# Editing a nanobody against a bacterial MIP18 family-like protein

A helix-borne tryptophan is the landmark of the binding site on this target, a bacterial MIP18 family-like domain-containing protein. The binder is a 124-residue nanobody. Nothing here has been assayed: structures and effects on binding are all model predictions.

Target sequence: MASGTDTPNSAWREAVVSALLDSPDIVQVLRLTIVEDSDSKTLVVAASVACVDTLPTHVLAGALRDAKRRVEEVVGQSTVYLEPDLVRDPDRDEPATDVIVIKASD

Starting nanobody: QVQLVESGGGLVQAGGSLRLSCAASRRLLSGSTVAWFRQAPGKEREFVAKIHIGGGITTYGDSVKGRFTISRDNAEYLVYLQMDSLKPEDTAVYYCAAADWLALSNSESTFDYWGQGTQVTVSS

The predicted pose of the binder on its target:
Amino acid sequence: MASGTDTPNSAWREAVVSALLDSPDIVQVLRLTIVEDSDSKTLVVAASVACVDTLPTHVLAGALRDAKRRVEEVVGQSTVYLEPDLVRDPDRDEPATDVIVIKASD
Amino acid sequence: QVQLVESGGGLVQAGGSLRLSCAASRRLLSGSTVAWFRQAPGKEREFVAKIHIGGGITTYGDSVKGRFTISRDNAEYLVYLQMDSLKPEDTAVYYCAAADWLALSNSESTFDYWGQGTQVTVSS
């Protein structure tokens, strides 16, 4: 369990979501998962995104590659996985978010 | 690699204020996180505050929330810790530390780069 009173989960989420949506081809972030392992100094960002549904495959691949780069600029050294989805969710205001922090052993 | 140097420590009376600075040897990466930790004699090192450089996202330890403010300069070479309403319990060596990613954990093991520390003494 992390110590301290401030959990940065909404502000960093907004920054990552904004980076992903800085594209004409990505219309919504549906799910966001962040895993941090302090011992191995590893940060993984995984997201499910709704894309424009008529994109050719090569355009989609480029959009996802560019979005991964934009996320890396926000979060620093990391591994970013993006999963495209065919369907936006108009009832979802914010992405479903999971945060996993693996703490160093004493 | 980055080298960090703290400054601004000293002696202050309880209720007073002090501002610490952490100077980086190069411009801090926008994806990086800078934190302050402190260590009082005979105690383990304690998380104080952190800031994500590009986003300006801040987190504070419970014992300092509402009294301390972490910030960075526009050039991204300096991180500040403004300490207000100081108490004798805040007496410690304060360390600046950095990680090259968005550090979600407040554990000291998350941070790769460390300064030498600066002494803050709060007298009653």

Numbering is sequential along each chain and follows no antibody scheme. Initially, the binder's CDR2 and CDR3 loops meet target Trp12. CDR3 also reaches target strand residues Ile34, Glu36, Lys41 and Leu43, while CDR1 lies by the helix ending at target Val75. Each step edits the current lead, the best binder so far.

## The helical face

Step 1 is p.Gly31Asp in CDR1, where glycine grazes the target from Glu73 to Gly76. Predicted binding moves sharply downward. No reliable pose emerges, perhaps because aspartate crowds the helix end and brings like charge near target Glu73.

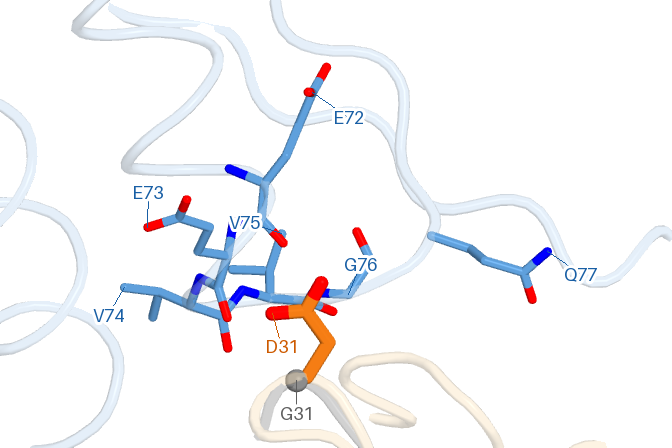
The p.Gly31Asp variant is laid onto the earlier pose near target Glu73 to Gly76, with the old side chain gray, the new one orange and target residues blue. Only one of the repeated predictions is pictured each time, with dashes for its possible hydrogen bonds; a bond that most other predictions lack is treated as absent in the text.

Step 2, p.Thr59Phe, replaces a CDR2 threonine with no persistent target contact. Predicted affinity stays about where it was. The ring rests on target Thr5 and Pro8, near a chain end that may be too mobile to reward packing.

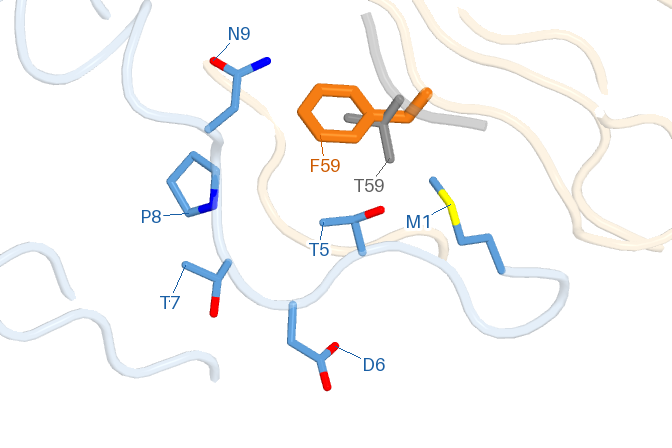
The p.Thr59Phe edit is shown with target Thr5 and Pro8.

Step 3 is p.Leu102Pro in CDR3. Leucine packs against target Trp12 and Val75 and shares a backbone hydrogen bond with the latter. With proline in place, the target is predicted to be engaged far worse than by the current lead. The pose becomes uncertain, plausibly because proline lacks a backbone NH and cannot reach as far.

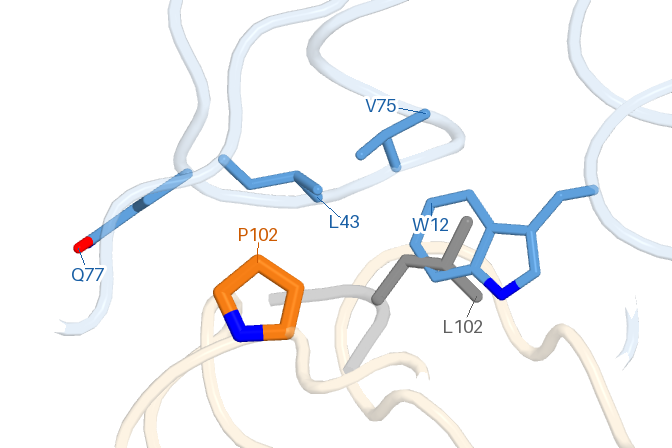
The p.Leu102Pro edit is shown with target Trp12 and Val75.

Step 4, p.Gly31Pro, changes the glycine bordering target Glu73 to Gly76. Its computed effect on binding is strongly unfavorable. No dependable pose is found. Proline is uncharged, so lack of room or a need for glycine's backbone freedom could explain both substitutions.

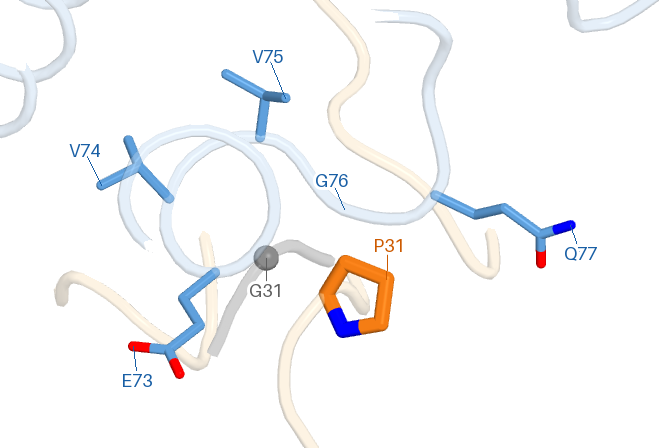
The p.Gly31Pro edit is shown with target Glu73 to Gln77.

Step 5 is p.Ser30Arg, at a CDR1 serine that hydrogen-bonds to the backbone of target Glu73. Modelled in the complex, the variant appears to bind more strongly, and it becomes the current lead. Arginine only brushes target Glu73 and Val74, without the hydrogen bond, so the contacts leave the gain unexplained.

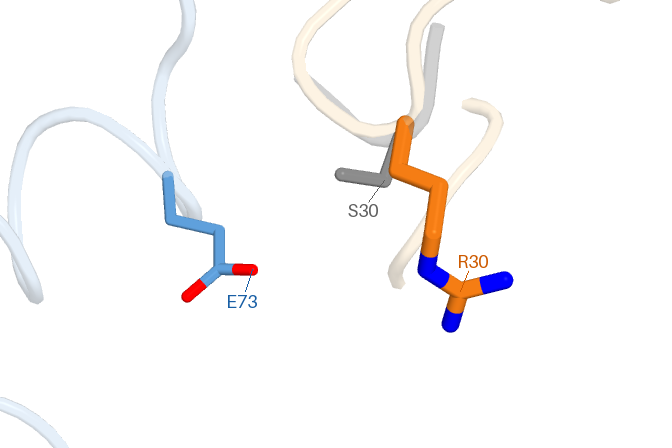
The p.Ser30Arg edit is shown with target Glu73.

Step 6, p.Leu102Met, replaces the leucine lying against target Trp12 and Val75. In short, better binding is predicted, and the edit is carried forward. Methionine retains both contacts and the backbone bond, while binder His52 gains packing against target Val74. A flexible, unbranched side chain may fit between these helices more easily.

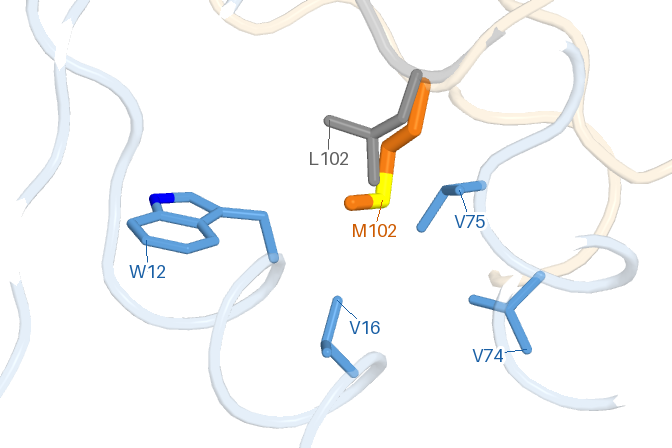
The p.Leu102Met edit is shown with target Trp12, Val16, Val74 and Val75.

Step 7, p.Gly31Ser, adds a small side chain where glycine skims target Glu73 to Gly76. The predicted direction for binding is downward. Serine makes the same faint contacts, but binder Asp100 and Trp101 lose hydrogen bonds to target Gln77 and Glu36, respectively, and binder Leu104 leaves target Ile34. Even slight bulk here seems to unsettle CDR3.

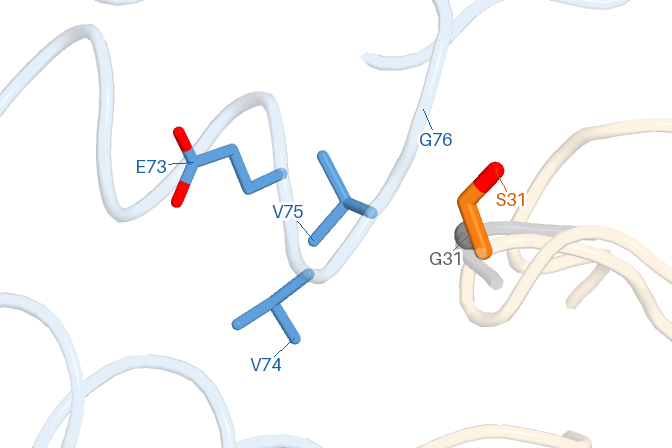
The p.Gly31Ser edit is shown with target Glu73 to Gly76.

## Around target Trp12 and the neighboring helix

Step 8 is p.Leu104Phe in CDR3. Leucine touches target Pro8, Trp12, Ile34, Glu36 and Leu43, and its backbone bonds to Glu36. Predicted affinity rises, and the variant becomes the current lead.

Phenylalanine keeps that bond and packs against target Asn9, Trp12, Arg13, Ile34 and Val99, probably filling the space between helix and strands more fully. Binder Thr33 now packs against target Trp12, binder Thr59 hydrogen-bonds to it, and binder Ser105 meets target Val101. Binder Thr110 loses its bond to target Ser38.

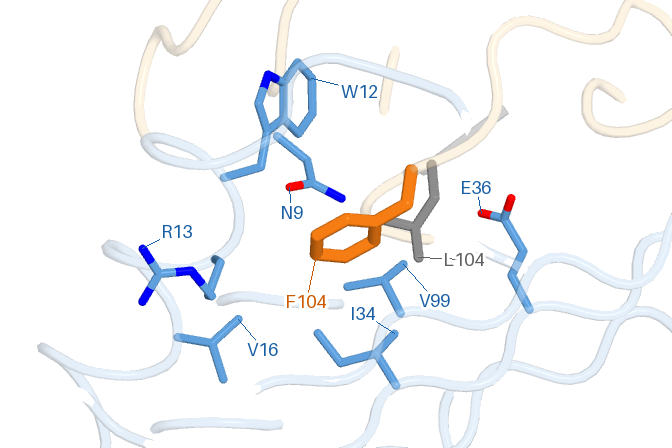
The p.Leu104Phe edit is shown with target Asn9, Trp12, Arg13, Ile34 and Val99.

Step 9, p.Ile57Pro, replaces a CDR2 isoleucine resting on target Ala11 and Trp12. The target is predicted to be held less well than by the current lead. Proline keeps both contacts and CDR3 gains some, but binder Thr33, His52 and Thr59 disengage from target Trp12. The rigid ring may distort CDR2.

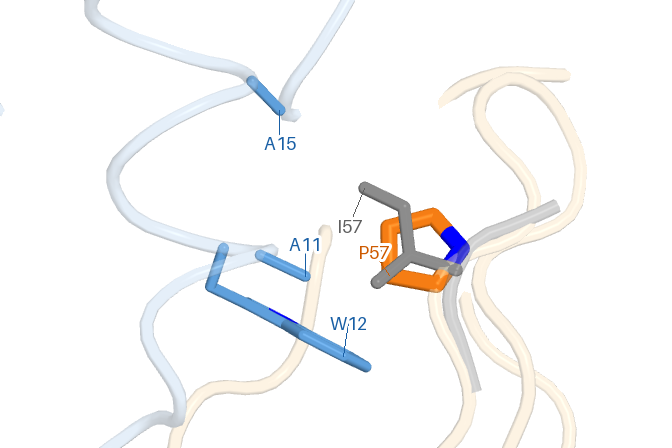
The p.Ile57Pro edit is shown with target Ala11, Trp12 and Ala15.

Step 10, p.Arg30Ser, restores serine where arginine lightly touches target Glu73 and Val74. The computed effect on binding is essentially null, and the current lead keeps arginine. Serine makes the same marginal contacts, suggesting that arginine's earlier advantage does not persist in this background.

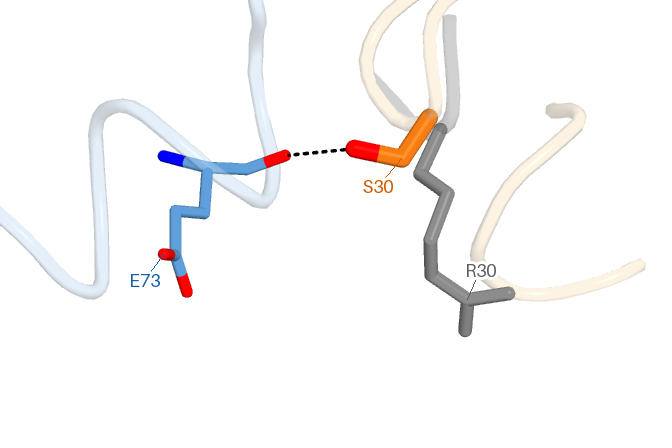
The p.Arg30Ser edit is shown with target Glu73.

Step 11, p.Gly31Leu, puts a hydrophobic side chain in place of the glycine flanking target Glu73 to Gly76. The modelled variant appears to be a much weaker binder. It has no convincing pose. Charged, cyclic, small polar and hydrophobic replacements all score below glycine in predicted binding, consistent with a tight space.

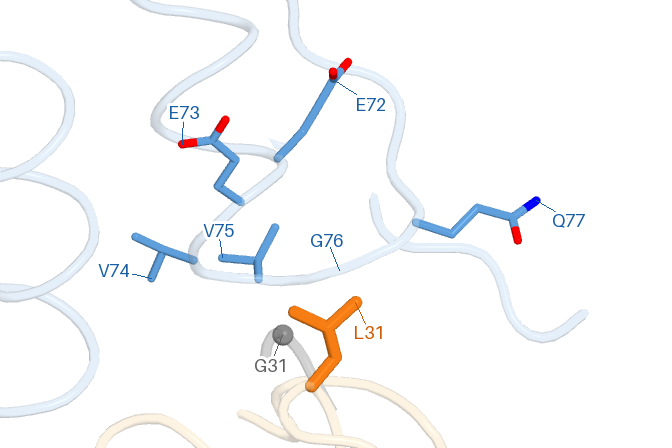
The p.Gly31Leu edit is shown with target Glu72 to Gln77.

Step 12 is p.Thr33Met, at a CDR1 threonine packed against target Trp12. Put briefly, much worse binding is expected. Methionine finds no lasting contact, binder Lys50 and Thr59 lose their hold on target Trp12, and binder Ser105 leaves target Val101. The longer chain probably disrupts the close fit around the tryptophan.

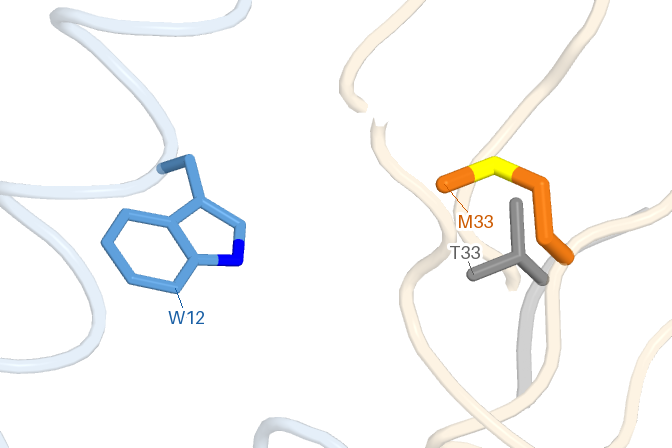
The p.Thr33Met edit is shown with target Trp12.

Step 13, p.Gly55Leu, changes a CDR2 glycine without stable target contacts. Predicted binding moves in neither direction. The pose shifts: leucine reaches target Ala15 and binder Trp101 meets target Gly76, while binder Thr33, Lys50 and His52 lose packing against target Trp12. These gains and losses may cancel.

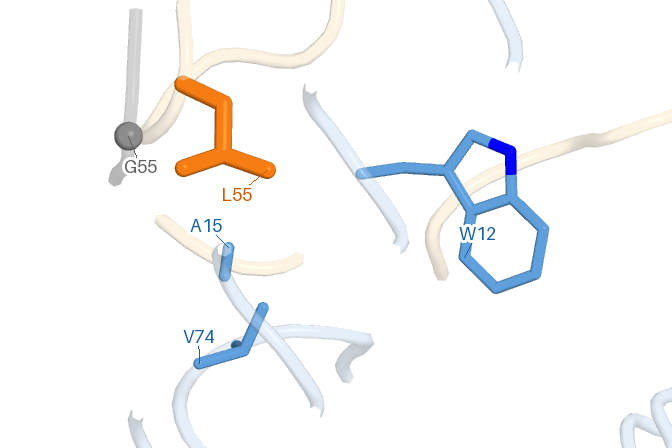
The p.Gly55Leu edit is shown with target Trp12, Ala15 and Val74.

## CDR3 along the strands and loops

Step 14 is p.Ala103Met, where alanine grazes target Trp12 and Glu36. Predicted affinity falls. Methionine brushes only Glu36, which gains a hydrogen bond from binder Ser105 and loses one from binder Trp101. Binder Thr33 and Thr59 also let go of target Trp12, suggesting that the added length disturbs the fit.

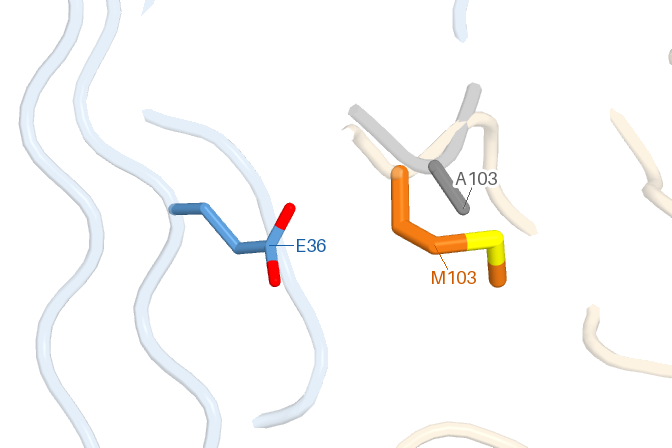
The p.Ala103Met edit is shown with target Glu36.

Step 15, p.Ala103Pro, replaces the same alanine beside target Trp12 and Glu36. The target is predicted to be engaged about as well as by the current lead. Compact proline keeps both light contacts. The same exchange of bonds to target Glu36 occurs, so methionine's penalty more likely stems from the losses at target Trp12.

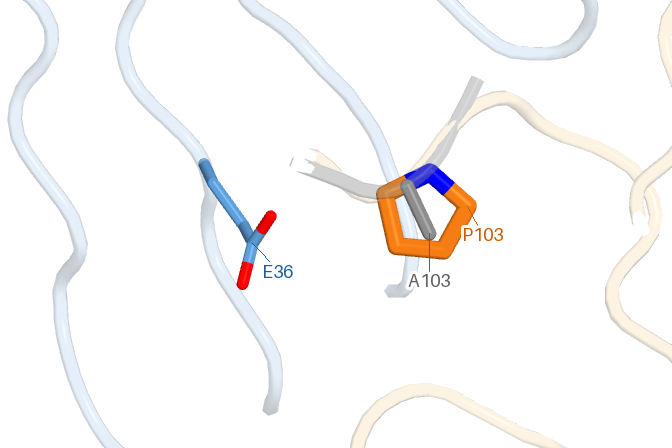
The p.Ala103Pro edit is shown with target Glu36.

Step 16, p.Asn106Arg, replaces an asparagine with no regular target partner. Its computed effect on binding is negligible. Arginine lies against target Pro8, a peripheral contact that apparently adds little.

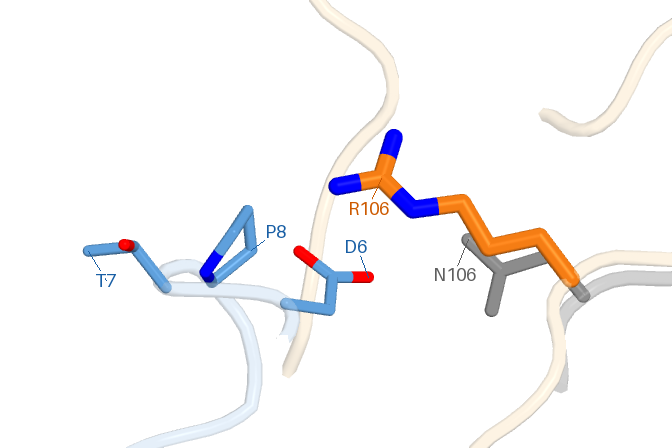
The p.Asn106Arg edit is shown with target Asp6, Thr7 and Pro8.

Step 17 is p.Asp100Tyr, at an aspartate whose backbone bonds to that of target Gln77. Modelled with the target, the variant seems a weaker binder. The bond survives, and the contacts offer no explanation. Aspartate may help shape CDR3.

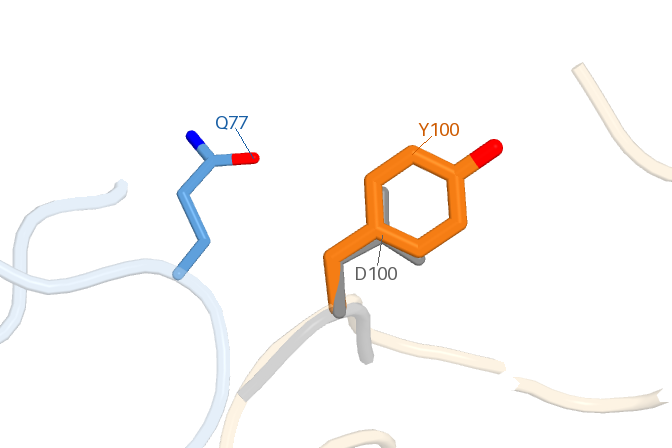
The p.Asp100Tyr edit is shown with target Gln77.

Step 18, p.Ser109Tyr, changes a serine whose backbone bonds to target Lys41. In brief, no real change in binding is expected. Tyrosine loses the bond and only skims target Ser38, suggesting that the bond is dispensable.

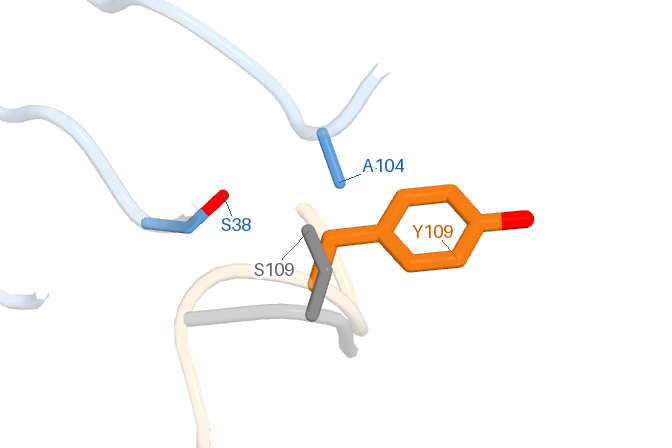
The p.Ser109Tyr edit is shown with target Ser38 and Ala104.

## The final interface

The best design carries p.Ser30Arg, p.Leu102Met and p.Leu104Phe. Its interface is modelled with confidence, and it is predicted to bind far better than the starting nanobody.

Final nanobody: QVQLVESGGGLVQAGGSLRLSCAASRRLLRGSTVAWFRQAPGKEREFVAKIHIGGGITTYGDSVKGRFTISRDNAEYLVYLQMDSLKPEDTAVYYCAAADWMAFSNSESTFDYWGQGTQVTVSS

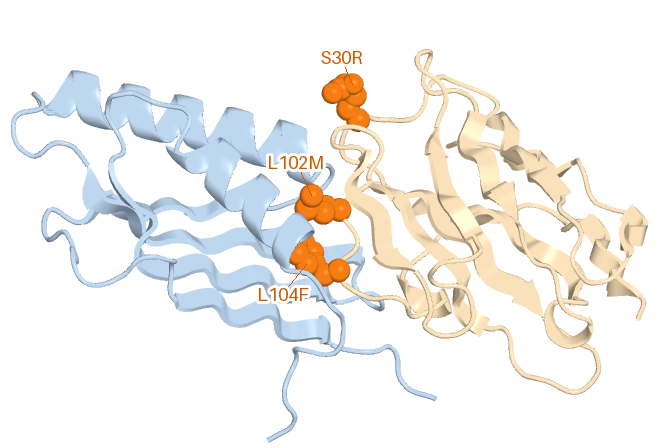
The whole final complex shows the target in pale blue, the binder in pale orange and side chains differing from the start as orange spheres.

The predictions favor a binder that closely surrounds target Trp12. Hydrophobic CDR3 residues are central: flexible Met102 between target Trp12 and Val75, and aromatic Phe104 between the helix and target Ile34 and Val99. Binder Thr33, Lys50, His52, Ile57 and Thr59 complete the enclosure.

The favored design also retains backbone bonds to target Glu36, Val75 and Gln77. Binder Trp101 and Asp112 flank target Lys41, the latter through a salt bridge, although neither is tested by an edit.

The predictions further favor glycine at binder position 31, compact residues at 33 and 103, and aspartate over tyrosine at 100. Added contacts at 55, 59 and 106 bring no predicted gain, and arginine at 30 appears optional in the final background. The changes to avoid are proline at 57 or 102, long side chains at 33 or 103, and any replacement of binder Gly31.